# A nanobody against a Cafeteria roenbergensis bromodomain protein

Target sequence: MVACEGCGMWVHAGADGFSEADVRDLSEGRHRHCGGVYLCPTCRSTLMARLLSFMIHENRSGIFAAPVTDEVAPGYSEVVGRPMDLFTMSRRLAHGVYSGTGGPQRFRVDAEQIAINALAYNSRGDKTWKEARRFLLALSRATDAVFPFTHNGAFAAKIAAALAQP

Starting nanobody: QVQLQESGGGLVQAGGSLRLSCAGSGRTDIIDLMAWFRQAPGKEREFVSSIDFDIDLTVYRDSVKGRFTIARDNAANAVYLQMNSLKPEDTAVYYCAAYEDDRQKYYWGQGTQVTVSS

Modelled complex:
Amino acid sequence: MVACEGCGMWVHAGADGFSEADVRDLSEGRHRHCGGVYLCPTCRSTLMARLLSFMIHENRSGIFAAPVTDEVAPGYSEVVGRPMDLFTMSRRLAHGVYSGTGGPQRFRVDAEQIAINALAYNSRGDKTWKEARRFLLALSRATDAVFPFTHNGAFAAKIAAALAQP
Amino acid sequence: QVQLQESGGGLVQAGGSLRLSCAGSGRTDIIDLMAWFRQAPGKEREFVSSIDFDIDLTVYRDSVKGRFTIARDNAANAVYLQMNSLKPEDTAVYYCAAYEDDRQKYYWGQGTQVTVSS
Repeated sequence: MVACEGCGMWVHAGADGFSEADVRDLSEGRHRHCGGVYLCPTCRSTLMARLLSFMIHENRSGIFAAPVTDEVAPGYSEVVGRPMDLFTMSRRLAHGVYSGTGGPQRFRVDAEQIAINALAYNSRGDKTWKEARRFLLALSRATDAVFPFTHNGAFAAKIAAALAQP
Repeated sequence: QVQLQESGGGLVQAGGSLRLSCAGSGRTDIIDLMAWFRQAPGKEREFVSSIDFDIDLTVYRDSVKGRFTIARDNAANAVYLQMNSLKPEDTAVYYCAAYEDDRQKYYWGQGTQVTVSS
């Protein structure tokens, strides 16, 4: 049995895919996905849905709302290898792509990918580039607050470069 | 293969209203998202609004929030854009788009002109 830090409910560890080693790692604060903070499937899903709503709100010009292809943005596929957008993330959340204790990290990777793609495709300093930078900052702060055990390791260097002054 | 036809464009004075329609035909069962884009002369095509067919989530660009409403009619296989309080900066060709997630493919209509005179 492990206690959810979000709702206080006790969850059978096996029901959320925890082995005995996983429970031990959690109790010692070193679980690879959770550290020392367990969130049950319901709390993880609810918090990711709230983050997605927050990101939709922060997407003021609508540039991240739907998939970007070469039809919409000429030459896009030559610059961006892994397209991502808020519609795709909505579907991934609904279809269980972000399930399990590693789900919040996969969610964060996809969310950061949206901003990283826009920073790569648009010229530094352009309106869309600046919107992508503001979106990335807001997203990073919100994700750190909701899922402090996640990290931007996959994009850490790209994020630092994008946020640096010219 | 999905075919889209826009209608309802035209000339209107500032402050007026128009209702755009987008009727789909063909393999419309594969469509996961419908959206409106617009393109003004000399500018790039920009997102206006979308509706997710699975969860009924609607999204709007900020400049049209509160003025434009996207809605779906599942029985008519159509999507509508109600545009109220129109401004001269809303002048553009409006394109309906349908997105098939499995193939990551957009299907586009031919566009309908909206002209807002001051």

The target was a bromodomain-containing protein from Cafeteria roenbergensis, possibly a single domain of it, and the binder was a 118-residue VHH. The site combined helical target residues (I56, H57, F87, S90, R91, A94, H95) with loop residues (R60, S61, G62, A65, A66, P67, T69, E71, V72). Both chains are numbered sequentially, so nanobody positions follow no antibody scheme. Every structure here was predicted, and every ranking was computed from those models rather than measured.

In the starting model, the binder's D32, L33, D52 and Y99 gathered around target F87, while Y99 and Y106 of CDR3 lay against target P67. L57 and V59 of CDR2 met target I56. The framework took part through F47, R61, D62 and W108, which touched target loop residues from R60 to V72.

Each step mutated the parent, meaning the best design up to that point.

## The face around target F87

Step 1 combined Y99G and D101E in CDR3, and the design ranked far lower than the parent. Y99 had rested against target P67 and F87, while D101 had only grazed F87. The variant could not be placed confidently, leaving its contacts unknown. Glycine removes the whole ring and loosens the backbone, a plausible cause, though this step alone could not separate the mutations.

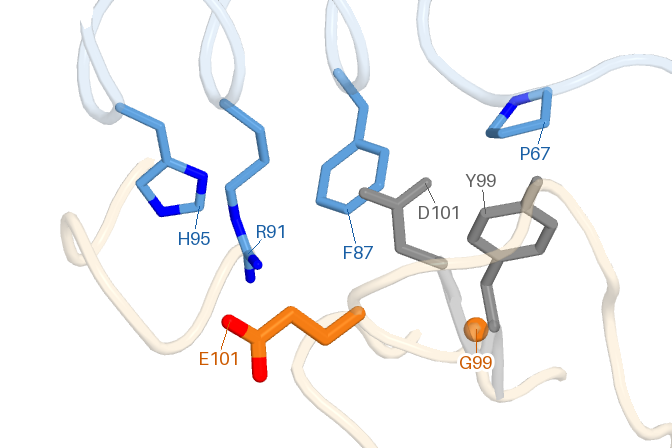
Y99G and D101E laid onto the parent's pose near target P67, F87 and R91, with old side chains in gray, new ones in orange and target residues in blue. In every panel, a dashed line is a polar contact in that particular model; the discussion ignores those that don't recur across predictions.

Step 2 tried Y99R and D101I, which also ranked far lower. No reliable pose emerged. Arginine put a flexible, charged chain where a flat ring had met target P67 and F87, and isoleucine removed an acid from the vicinity of target R91. Either could have hurt.

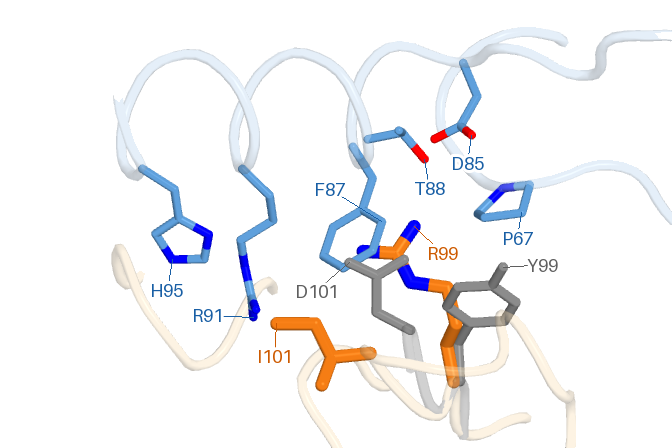
Y99R and D101I superimposed on the parent's pose, with target P67, D85, F87 and R91.

In step 3, D101E alone left the ranking about where it was. The longer acid traded a glancing contact with target F87 for a salt bridge to R91. Elsewhere, binder D32 lost its packing against target F87 and binder L57 against I56, which may have offset the gain. The mutation was not kept, but its neutrality pointed to Y99G as the damaging part of step 1.

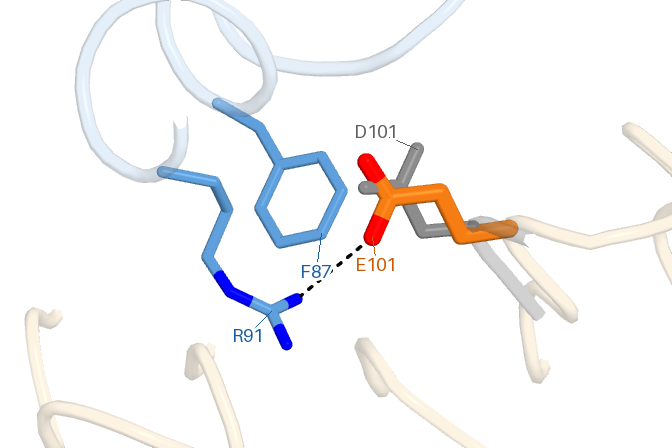
D101E beside target F87 and R91.

Step 4 paired L33A in CDR1 with L57I in CDR2 and ranked far below the parent. L33 had sat against target A66 and F87, and L57 against I56; the variant had no trustworthy pose. Alanine probably left a hydrophobic gap, and isoleucine's branch near the backbone may have altered the fit at I56, but their effects could not be told apart.

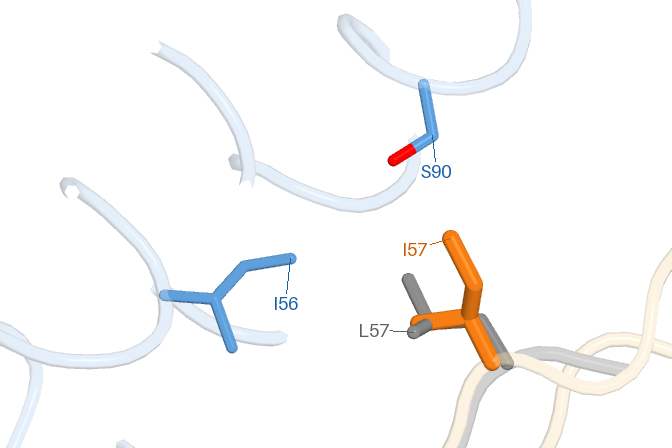
L57I laid onto the parent's pose, with target I56 and S90.

## The target's P67 loop and R91 helix

With D101K and Y106H, step 5 ranked far lower. The parent's Y106 had hydrogen-bonded to the backbone of target P67 and lain against P67 and T69. Histidine is shorter and more polar, while lysine reversed the charge of a residue that had skimmed target F87, not far from the positive R91. Without a dependable model of the complex, both remained suspects.

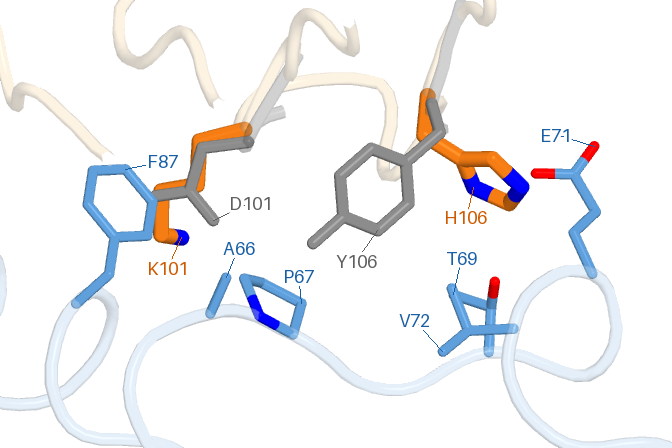
D101K and Y106H overlaid on the parent's pose, with target P67, T69, V72 and F87.

Step 6 introduced D54Q in CDR2 and Y99F in CDR3, and ranked level with the parent. F99 kept the contacts with target P67 and F87, suggesting that the ring mattered more than the tyrosine hydroxyl. Whereas D54 had scarcely reached target R91 and H95, Q54 hydrogen-bonded to both and leaned on R91. Binder D32 lost its packing on target F87. The new hydrogen bonds came with no net gain, and neither mutation was retained.

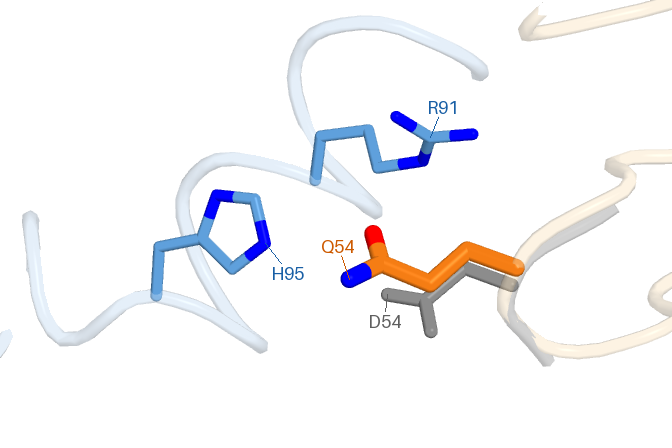
D54Q next to target R91 and H95.

A far lower ranking followed Y99N and Y106F in step 7. Both tyrosines had touched target P67, and the variant's placement was uncertain. Asparagine offers no ring at position 99, while phenylalanine at 106 keeps the ring but lacks the hydroxyl that presumably bonded to the target backbone. The pairing left the cost of Y106F itself unknown.

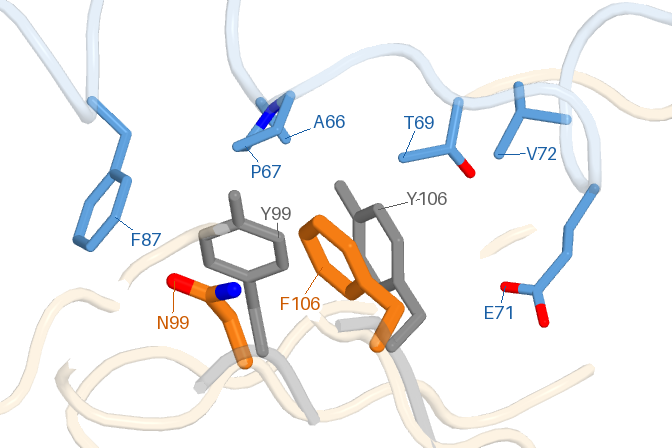
Y99N and Y106F set onto the parent's pose, with target P67, T69, V72 and F87.

Step 8 tested Y106H by itself, and it ranked far lower. The prediction gave no firm pose to compare with the tyrosine's hold on target P67 and T69. Histidine is aromatic and can form hydrogen bonds, but it probably lacked the reach or nonpolar surface needed along this loop. This mutation was sufficient to account for step 5, leaving the effect of D101K unresolved.

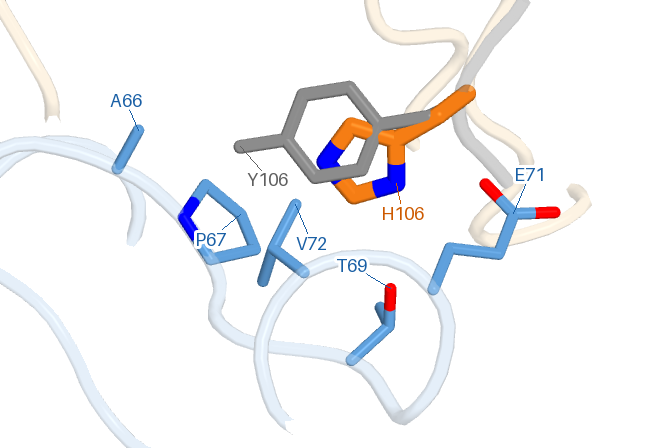
Y106H at the target loop containing A66, P67, T69, E71 and V72.

Y99Q, the sole mutation in step 9, likewise ranked far beneath the parent. No convincing pose remained. Glutamine has length, but its polar amide seems a poor substitute for an aromatic face against target P67 and F87, since proline and phenylalanine both stack well with rings. The starting design was still the parent.

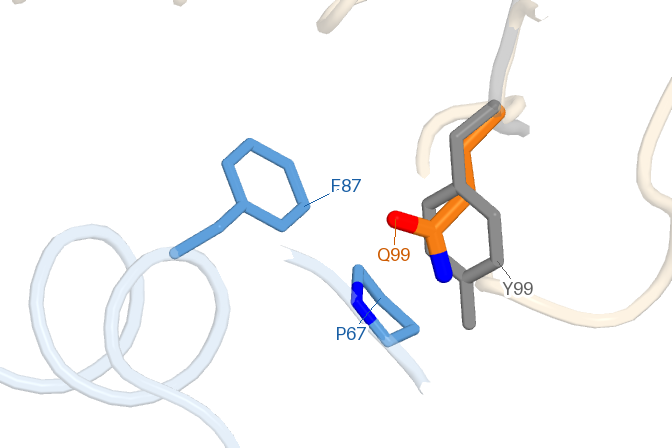
Y99Q laid onto the parent's pose beside target P67 and F87.

## CDR2 and the target helix from S90 to H95

Step 10 made I55L and D56G in CDR2, and the design ranked higher, becoming the new parent. I55 had only brushed target S90, whereas L55 settled against S90 and A94. Leucine branches farther from the backbone, which may help it reach the surface formed by these small helical residues. Position 56 had no consistent target contact as either aspartate or glycine, though glycine could have eased the turn of the loop. Neither mutation was tested alone, so the credit belonged to the pair.

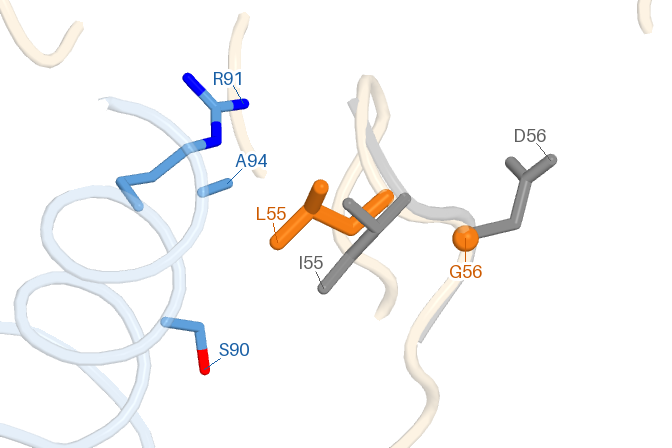
I55L and D56G alongside target S90, R91 and A94.

Adding D54E in step 11 moved the ranking higher again, and it too was carried forward. Aspartate had been at the limit of contact with target R91 and H95. Glutamate, one methylene longer, lay against both, forming a salt bridge with R91 and a hydrogen bond with H95. Binder L55 gained packing against target R91 as binder D32 lost it.

Reach and negative charge together probably explained the gain. The similarly long but neutral Q54 had brought no improvement in step 6, although that comparison involved another parent and an accompanying mutation.

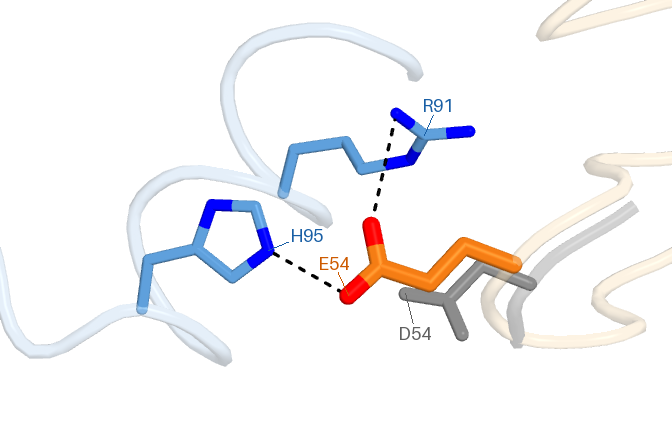
D54E with target R91 and H95.

## CDR1 and CDR3 between target F87 and the loop

Step 12 exchanged one isomer for another with L33I and ranked far lower. I33 still touched target A66 and F87, as leucine had, but binder Y106 no longer rested on target P67 and T69. The contacts at position 33 did not explain the drop. One inference is that the β-branched side chain shifted the fit enough to disturb CDR3's hold on the target loop.

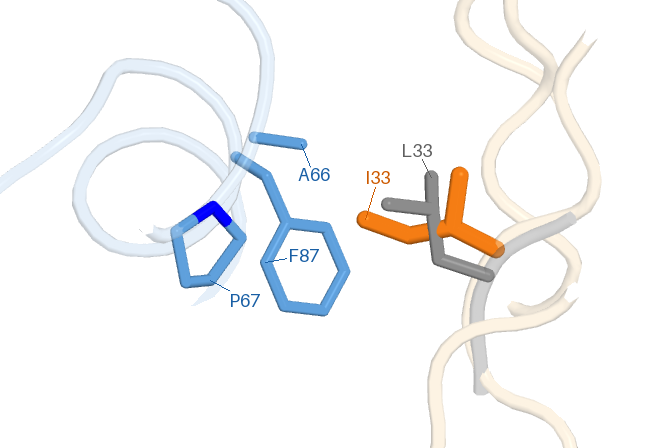
L33I near target A66, P67 and F87.

D101E returned in step 13, now on the parent with the altered CDR2, and the ranking was essentially unchanged. As before, a marginal contact with target F87 gave way to a salt bridge with R91, this time with no losses elsewhere. R91 already had acidic partners, including binder E54, so another may have added little. The mutation was left out.

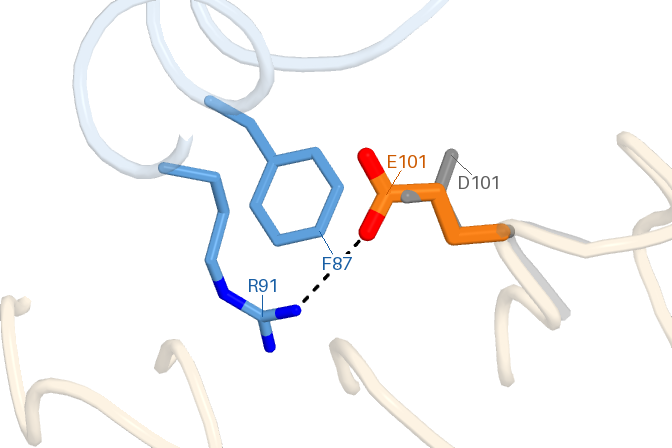
D101E on the revised parent, with target F87 and R91.

Step 14, Y99P, ranked far below the parent. Proline kept the contact with target P67 but lost F87, and binder L55 lost its packing on target R91. New contacts appeared between binder F37 and target V72, binder R103 and target P67, and binder K105 and target E71. These suggested a rearranged interface that did not make up for the missing aromatic ring.

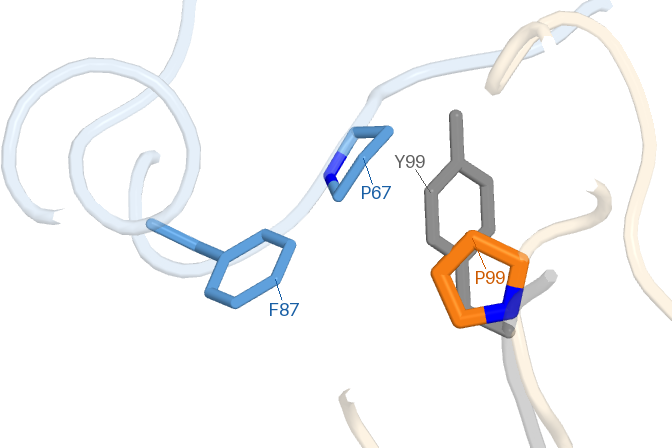
Y99P beside target P67 and F87.

In step 15, Y99D gave another far lower ranking. The binder could not be positioned with confidence. A short carboxylate would be costly to bury where tyrosine had covered the nonpolar target residues P67 and F87. This fitted the wider pattern, in which every variant without an aromatic ring at position 99 ranked far lower.

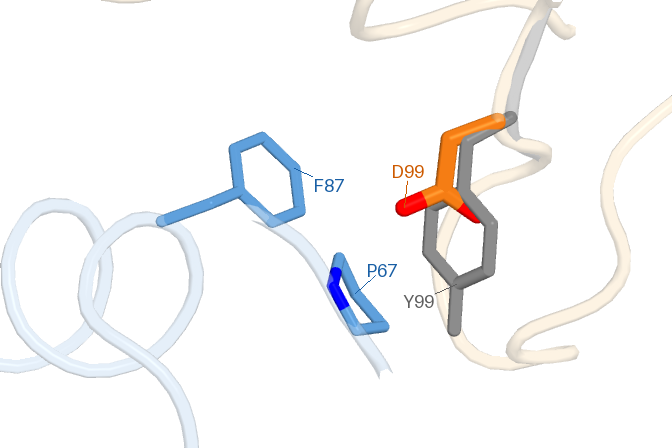
Y99D superimposed on the parent's pose, with target P67 and F87.

Step 16 brought E100R and Q104Y into CDR3 and ranked on a par with the parent. Position 100 made no persistent target contact before or after. Q104 had only skimmed target T69, whereas Y104 spread across P67, V68, T69 and P83 and hydrogen-bonded to the V68 backbone. Binder D32 also gained packing on target F87 and R91, and binder D52 on R91. The contacts did not explain why this broader interface ranked no higher, and neither mutation was kept.

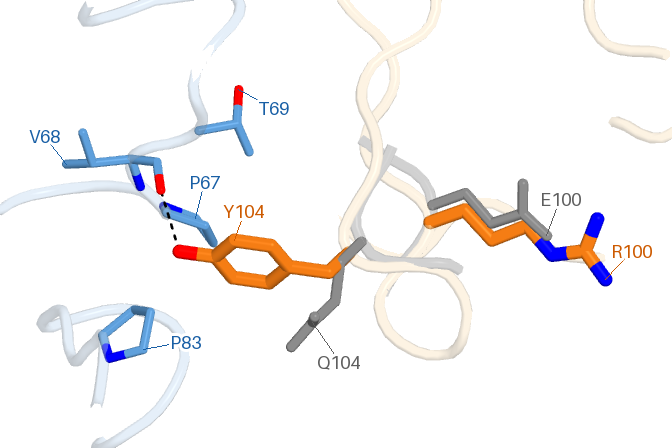
Q104Y and E100R with target P67, V68, T69 and P83.

## The whole interface

The best design came from step 11 and carried D54E, I55L and D56G. It ranked far higher than the start, with a confidently predicted interface.

Final nanobody: QVQLQESGGGLVQAGGSLRLSCAGSGRTDIIDLMAWFRQAPGKEREFVSSIDFELGLTVYRDSVKGRFTIARDNAANAVYLQMNSLKPEDTAVYYCAAYEDDRQKYYWGQGTQVTVSS

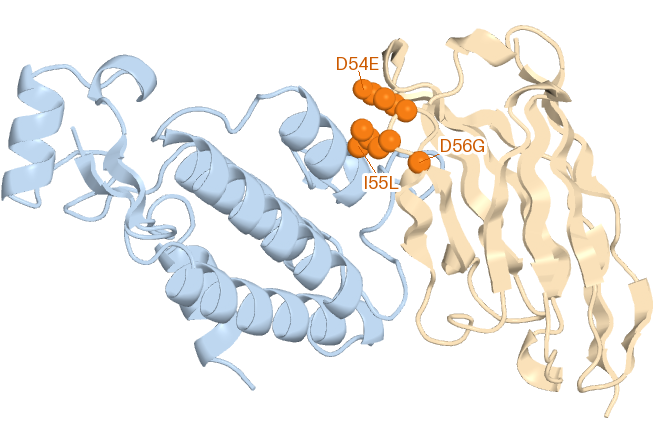
The final complex, with the target in pale blue, the binder in pale orange and the side chains that differ from the start as orange spheres.

The predictions favored a closely fitted hydrophobic center over target A66, P67 and F87. On the binder, that meant leucine at 33, an aromatic ring at 99 (tyrosine, with phenylalanine apparently tolerated) and tyrosine at 106, bonded to the target loop's backbone. Binder F47, L57, V59, R61 and D62 covered the adjoining target stretch from I56 to A65, though none was tested individually.

Along the target helix, the models preferred glutamate at binder position 54, reaching H95 and joining binder D32 and D52 in salt bridges to R91. They also favored leucine at 55 against target S90, R91 and A94, together with glycine at 56.

The predictions argued against non-aromatic residues at binder position 99, histidine at 106 and even isoleucine at 33. Extra contacts from E101, or from Y104 paired with R100, brought no computed advantage. The favored design kept the hydrophobic center intact and extended CDR2's reach onto the target helix.